Designing a nanobody against a PemK-like, MazF-like toxin

A proline, flanked by phenylalanine and leucine, offers its nonpolar ring from a loop of our target, a PemK-like, MazF-like toxin of a type II toxin-antitoxin system from Bacteroidia. The binder is a nanobody, numbered sequentially rather than by an antibody scheme. Nothing here is measured: all structures and binding effects are computational predictions.

Target sequence: MYTPGNILYFTPFYFPDGGKVKNKYFIVLATSPENTLIATLPTSKDHIPAQIEKSHGCIDLPDINFNCYYFEAQKPITDEGRGFPLETYIYGPQVALFDKCKFKNLYSVQEIDYEIVGKLLEPEFVAIINCIKNSRTVKRKIRRALGATFKG

Starting nanobody: QVQLQESGGGLVQAGGSLRLSCAASGHTFRTNVMGWFRQAPGKEREFVGAISSSGGSTSYADSVKDRFTISRDNAKNTVYLEMNNLKPEDTAVYYCAATRDKLGAATAPSFYNYWGQGTQVTVSS

Predicted complex (target, then binder):
Amino acid sequence: MYTPGNILYFTPFYFPDGGKVKNKYFIVLATSPENTLIATLPTSKDHIPAQIEKSHGCIDLPDINFNCYYFEAQKPITDEGRGFPLETYIYGPQVALFDKCKFKNLYSVQEIDYEIVGKLLEPEFVAIINCIKNSRTVKRKIRRALGATFKG
Amino acid sequence: QVQLQESGGGLVQAGGSLRLSCAASGHTFRTNVMGWFRQAPGKEREFVGAISSSGGSTSYADSVKDRFTISRDNAKNTVYLEMNNLKPEDTAVYYCAATRDKLGAATAPSFYNYWGQGTQVTVSS
């Protein structure tokens, strides 16, 4: 279930701060030793600066403290040759840690609470990891954990 | 089971505007993506546009970009297609479509599990 590269879909997702619940994609990036998930919630919201021409992959602009991995609509990214139906974004500041035990308790019934909707192809996953672990927009402890897990 | 019904089609002069509605009923508006397609006589069904379940993301065919706008009202279980600056080439039967699938190509008709009956739009020159 929480395997690196898995794409999950929660119906609904319960935000840790108690915010409004929403259906959400969830990409597992890594597990850390303390039963912790490193993951991100892709969004449909485009915050890429207007002058930047979007191209599938990492958009990293360190001079303005901006980091994004951009998924073109429909581009195949999974081992079954599927992609996000619409343009989708992950932003470096929104990569977070989640308690794995708490997630298993909240999301216990497959096909009701969550769905595994795909697994990223390894080149795509590696590109996402490199985009995130090399950006100062990502919290330092997350960068360190990803660097330790994915050396290179 | 989801049932989709389009309305709002009709005859309009070139340069005019029209608003289509797609009402969803049954087991509901828990679909992931809603799409609009159109089919002119003798042609294959073609993609017009799509909208995400939240309404936060849209996509449009190049031929309708900047002229057509898709929106959705989840409280009313309805998706809209606002068509502006209509051209004779926009004449077609317009179909609303929906899918429960979370990944796939929004431009492909095979992605969509549920289809409406269609509504005729005729643009006179």

At the start, the binder's V33, A106 and F111 surround that proline, target P85. In CDR3, L103 lies against target Y25, R82, G83, F84 and V117, G104 makes a backbone hydrogen bond with target G83, and K102 forms a salt bridge with target E115. Each variant is made from the best design so far, the baseline, and compared with it. Substitutions are always in the binder.

Predicted binding after A106→G, in CDR3, is greatly reduced. The alanine rests against target P85, whereas the glycine variant cannot be placed reliably on the target. Glycine removes a methyl group and frees the backbone, so lost nonpolar contact or a looser loop could be responsible. The baseline stays.

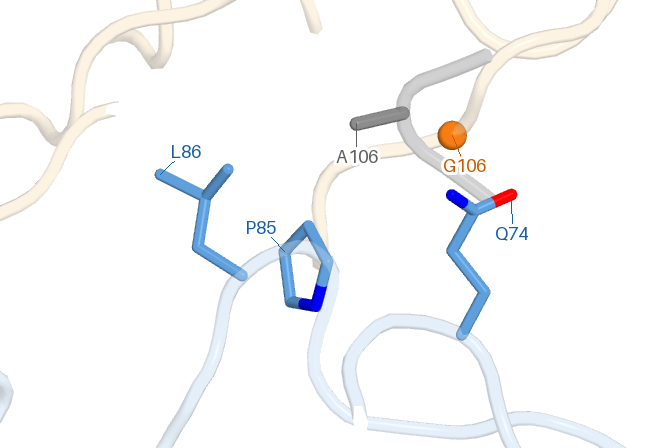
A106→G laid onto the earlier design's pose near target Q74, P85 and L86, with the old side chain gray, the new one orange and target residues blue. Throughout, dashed lines are the polar contacts of just the one model drawn; only those that persist from model to model count as bonds in the text.

The predicted effect of S59→Q/K102→L is an improvement. In CDR2, serine only grazes target L86, while the longer glutamine hydrogen-bonds to target Q74. In CDR3, leucine gives up the salt bridge and side-chain contact with target Y25, but touches target Y9, E115 and V117 and keeps the backbone hydrogen bond to Y25. Binder R30 also gains a hydrogen bond to the backbone of target E111. This comparison cannot divide the credit between the substitutions, and both enter the baseline.

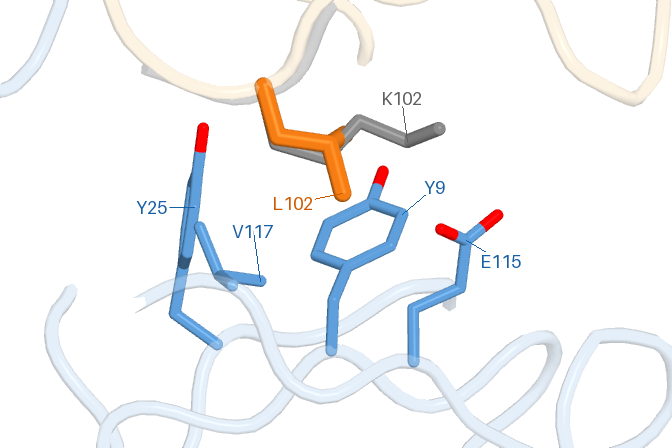
K102→L beside target Y9, Y25, E115 and V117.

A105→D, in CDR3, produces much tighter predicted binding. Alanine and aspartate both lie against target Q74. Elsewhere, binder F29 gains a backbone hydrogen bond to target N23, and binder T107 loses its hydrogen bond to Q74. These contacts do not explain so large a gain. A carboxylate may suit the polar surroundings or help shape the loop, but that is conjecture. D105 is carried forward.

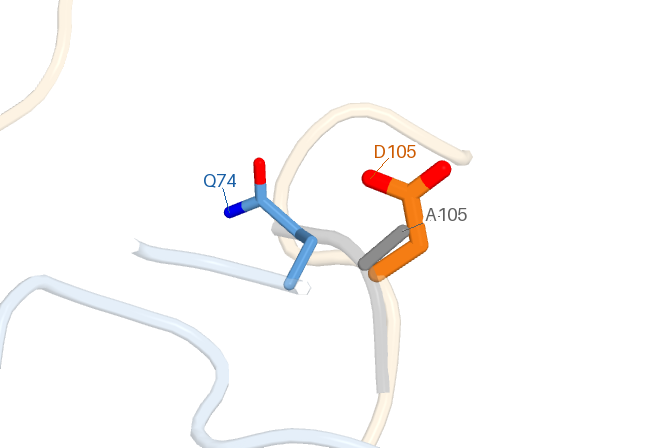
A105→D beside target Q74.

The S57→Y/L102→A variant's predicted affinity falls sharply, and no dependable binding arrangement emerges. In the baseline, S57 of CDR2 touches target S44 and L86 and hydrogen-bonds to the backbone of target E87, while L102 covers target Y9, E115 and V117. Tyrosine may crowd the first site, and alanine may leave the second underfilled. Either could account for the loss, and neither is kept.

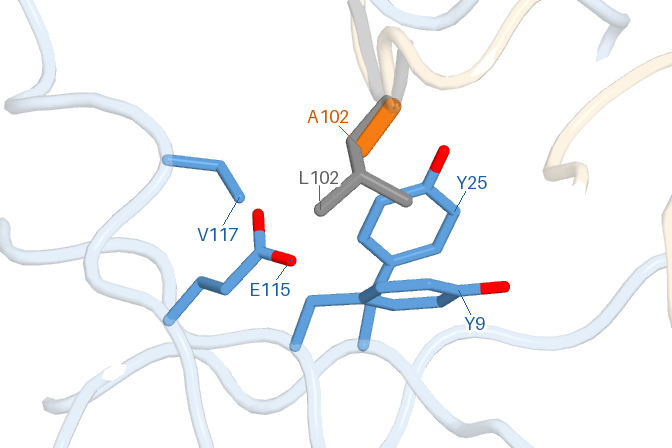
L102→A beside target Y9, Y25, E115 and V117.

Against the baseline, A50→D is predicted to make a far poorer binder. This CDR2 alanine only brushes target L86, yet with aspartate the complex has no credible placement. A plausible reading is that a charge beside leucine must shed water without finding a partner. Alanine stays.

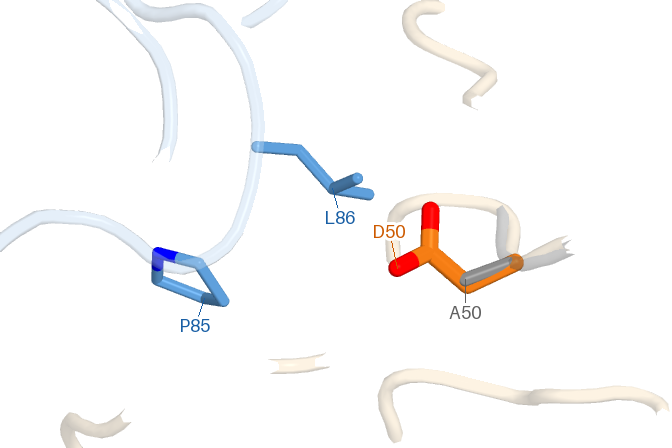
A50→D laid onto the earlier design's pose near target P85 and L86.

Modelled binding after S57→P/Q59→Y, both in CDR2, is much reduced. Proline touches target S44 and K45, but loses serine's contact with target L86 and its hydrogen bond to the backbone of target E87. Tyrosine merely skims target Q74 and L86, where glutamine hydrogen-bonds to Q74. Binder V33 also loses contact with L86. The lost hydrogen bonds are a likely cost, though we cannot apportion the blame. The pair is dropped.

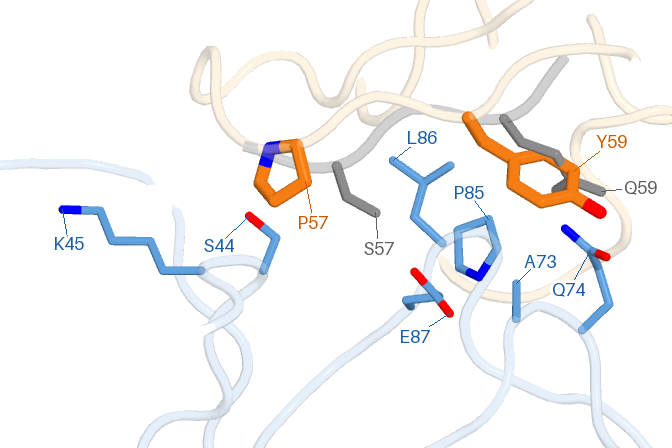
S57→P/Q59→Y among target S44, K45, A73, Q74, P85, L86 and E87.

The computed effect of F29→W, in CDR1, is roughly neutral. Both residues hydrogen-bond to target N23 through their backbone, which may be why a larger ring matters little. Binder L102 loses contact with target E115 without evident penalty. The baseline keeps phenylalanine.

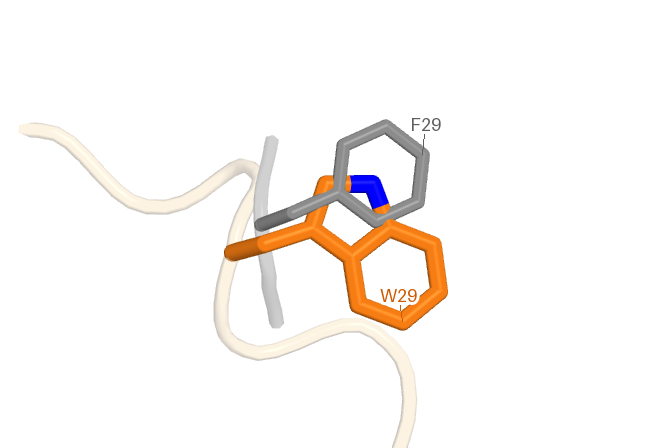
F29→W, with no target residue close enough to be drawn.

D105→T produces much weaker predicted binding. Threonine lies against target Q74 just as aspartate does, so again the contacts leave the result unexplained. Aspartate has now outperformed both alanine and threonine at this CDR3 position, which suggests that its charge or shape matters more than simply touching Q74. D105 remains.

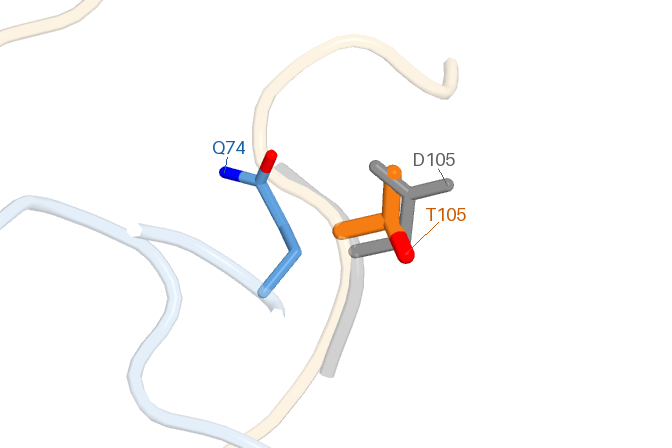
D105→T beside target Q74.

The N32→W variant's expected affinity drops steeply. The CDR1 asparagine hydrogen-bonds to target Y25, whereas tryptophan makes no consistent contact with the target. Its neighbours suffer too: binder F29 loses its backbone bond to target N23, and binder V33 leaves target P85 and L86. The bulky ring probably displaces this stretch of CDR1 as well as removing a polar partner. Asparagine is retained.

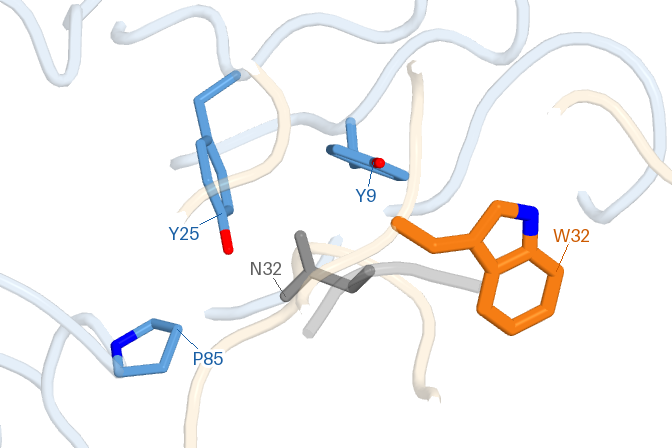
N32→W near target Y9, Y25 and P85.

Against the baseline, L102→K is predicted to make a better binder. Restoring the original CDR3 lysine recovers the salt bridge with target E115 and side-chain contact with target Y25, while keeping contact with target Y9 and V117 and the backbone bond to Y25. Lysine seems to suit this mixed patch, with a hydrocarbon stem for the rings and valine and a positive tip for the glutamate. Binder R30 also gains contact with target T11, and binder S57 trades simple contact with target S44 for a hydrogen bond to its backbone. K102 joins the baseline. In hindsight, Q59 probably drove the gain from S59→Q/K102→L, although position 105 has changed since then.

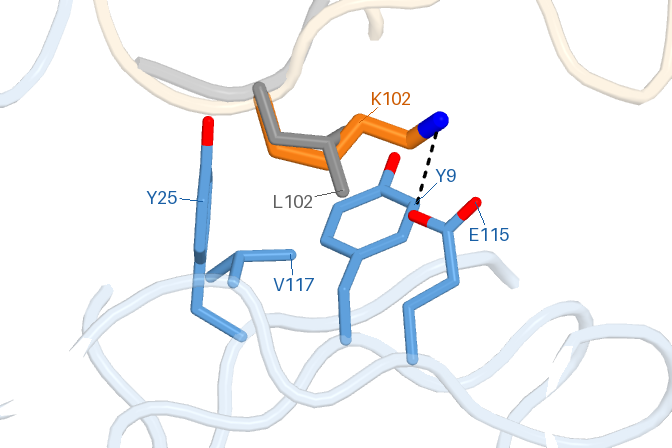
L102→K beside target Y9, Y25, E115 and V117.

Predicted binding after G56→L, in CDR2, is greatly reduced. Glycine is only just in touch with target S44, while leucine presses against S44 and K45. Meanwhile, in CDR1, F29 loses both its contact with target T11 and its backbone bond to target N23, and R30 loses a hydrogen bond to the backbone of target I112. The added bulk may tilt the binder, so that a local gain in contact costs more elsewhere. Glycine stays.

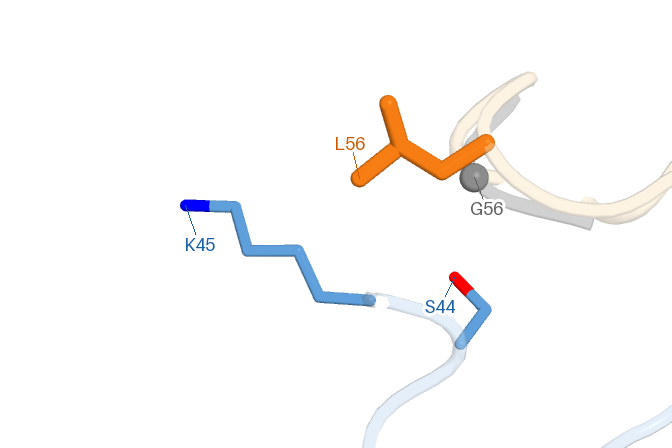
G56→L beside target S44 and K45.

The predicted effect of S57→Q/D105→H is a large reduction, and the variant finds no convincing position on the target. In the baseline, S57 hydrogen-bonds to the backbones of target S44 and E87 and touches target L86, while D105 lies against target Q74. Glutamine may be too long for serine's niche, and histidine replaces the carboxylate with a ring. Their effects cannot be separated, and both are discarded.

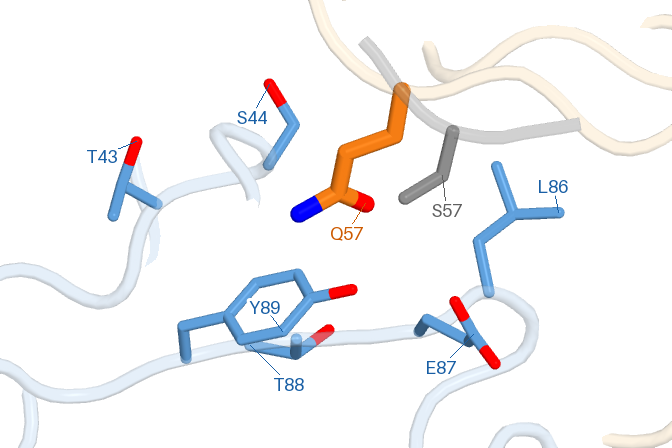
S57→Q among target T43, S44, L86, E87, T88 and Y89.

K102→V produces weaker modelled binding. Valine keeps the contacts with target Y9, Y25 and V117 and the backbone bond to Y25, but cannot form the salt bridge with target E115. Binder F29 also loses target T11, binder R30 loses its bond to target I112, and binder S57 returns to simple contact with target S44. Leucine and valine both trail lysine, supporting the inference that its charged tip adds something nonpolar contact cannot. K102 is kept.

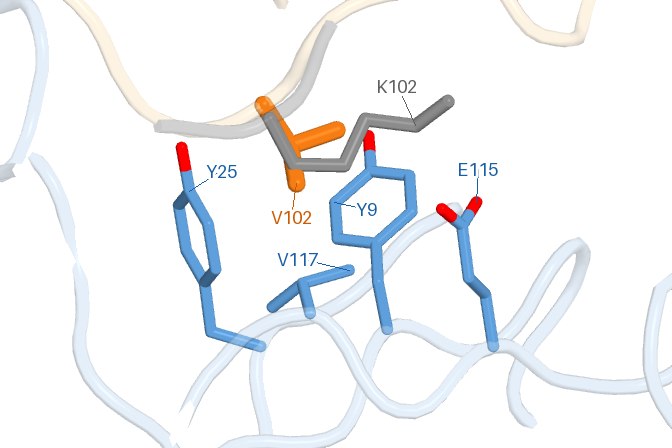
K102→V beside target Y9, Y25, E115 and V117.

The S57→E variant's predicted affinity decreases sharply. Glutamate touches target S44 but loses the hydrogen bonds to the backbones of target S44 and E87, along with contact with target L86. Binder F29 and R30 both leave target T11, and R30 loses its bond to target I112. Repulsion from E87 may contribute, but variants with uncharged tyrosine, proline or glutamine here also fare badly, albeit with a second substitution. The broader inference is that this niche suits a small hydrogen-bonding side chain. Serine remains.

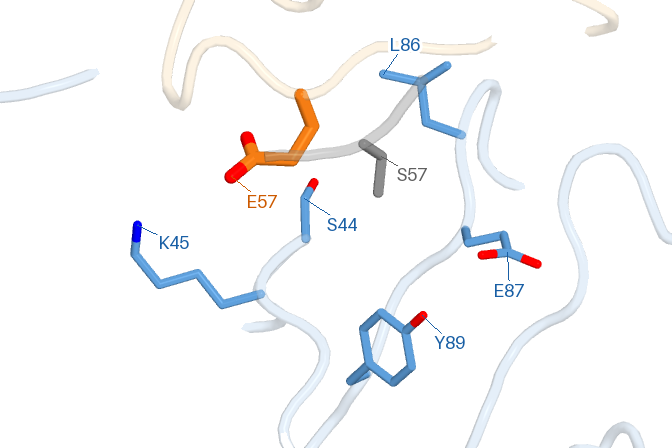
S57→E among target S44, K45, L86, E87 and Y89.

Against the baseline, A50→Y is predicted to make a much poorer binder. Alanine's faint contact with target L86 gives way to a complex that cannot be modelled with confidence. Since both aspartate and tyrosine do badly here, limited room is a simpler explanation than charge alone. Light contact need not mean spare space. The baseline is unchanged.

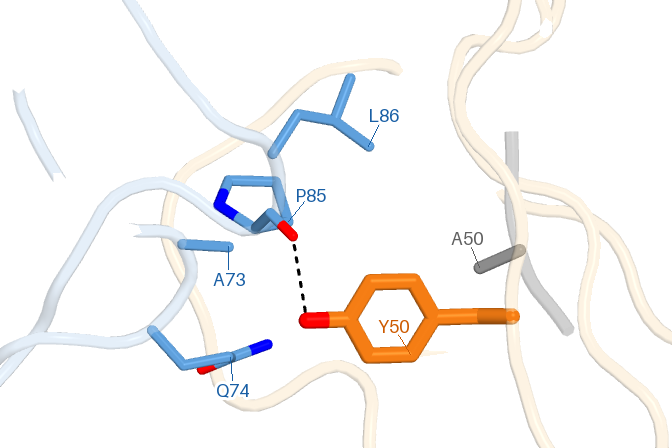
A50→Y laid onto the earlier design's pose near target A73, Q74, P85 and L86.

The best design overall carries S59→Q/A105→D, with lysine back at position 102. It is predicted to bind far better than the starting nanobody, and its interface is modelled with confidence.

Final nanobody: QVQLQESGGGLVQAGGSLRLSCAASGHTFRTNVMGWFRQAPGKEREFVGAISSSGGSTQYADSVKDRFTISRDNAKNTVYLEMNNLKPEDTAVYYCAATRDKLGDATAPSFYNYWGQGTQVTVSS

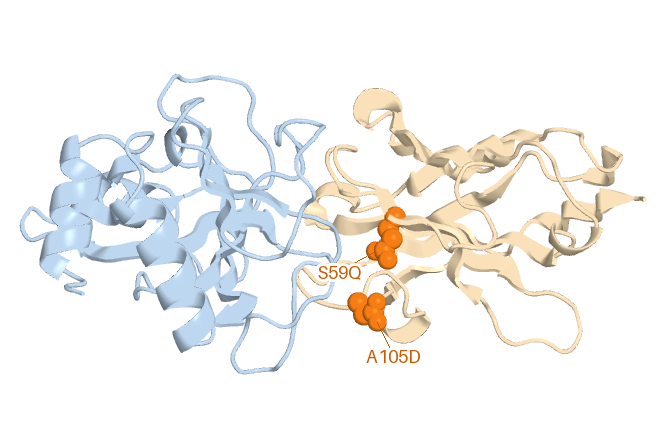
The final complex, with the target pale blue, the binder pale orange and side chains that differ from the start as orange spheres.

For this target, the predictions favor nonpolar cover for P85 and L86, supplied by binder V33 and A106, with F111 also on the proline. Binder L103 and G104 hold the adjoining stretch around target G83, though neither is varied here. The target patch of Y9, Y25, E115 and V117 suits a long, positively charged side chain, binder K102, while binder N32 offers Y25 a hydrogen bond. Beside target Q74, the preferred binder residues are aspartate at 105 and probably glutamine at 59. The target backbone at S44 and E87 suits the small, polar S57 of the binder, and binder position 29 tolerates either phenylalanine or tryptophan.

The predictions argue against extra bulk at binder positions 32, 50, 56 and 57, acidic residues at 50 and 57, glycine at 106, threonine at 105, and trading the lysine at 102 for a purely nonpolar side chain.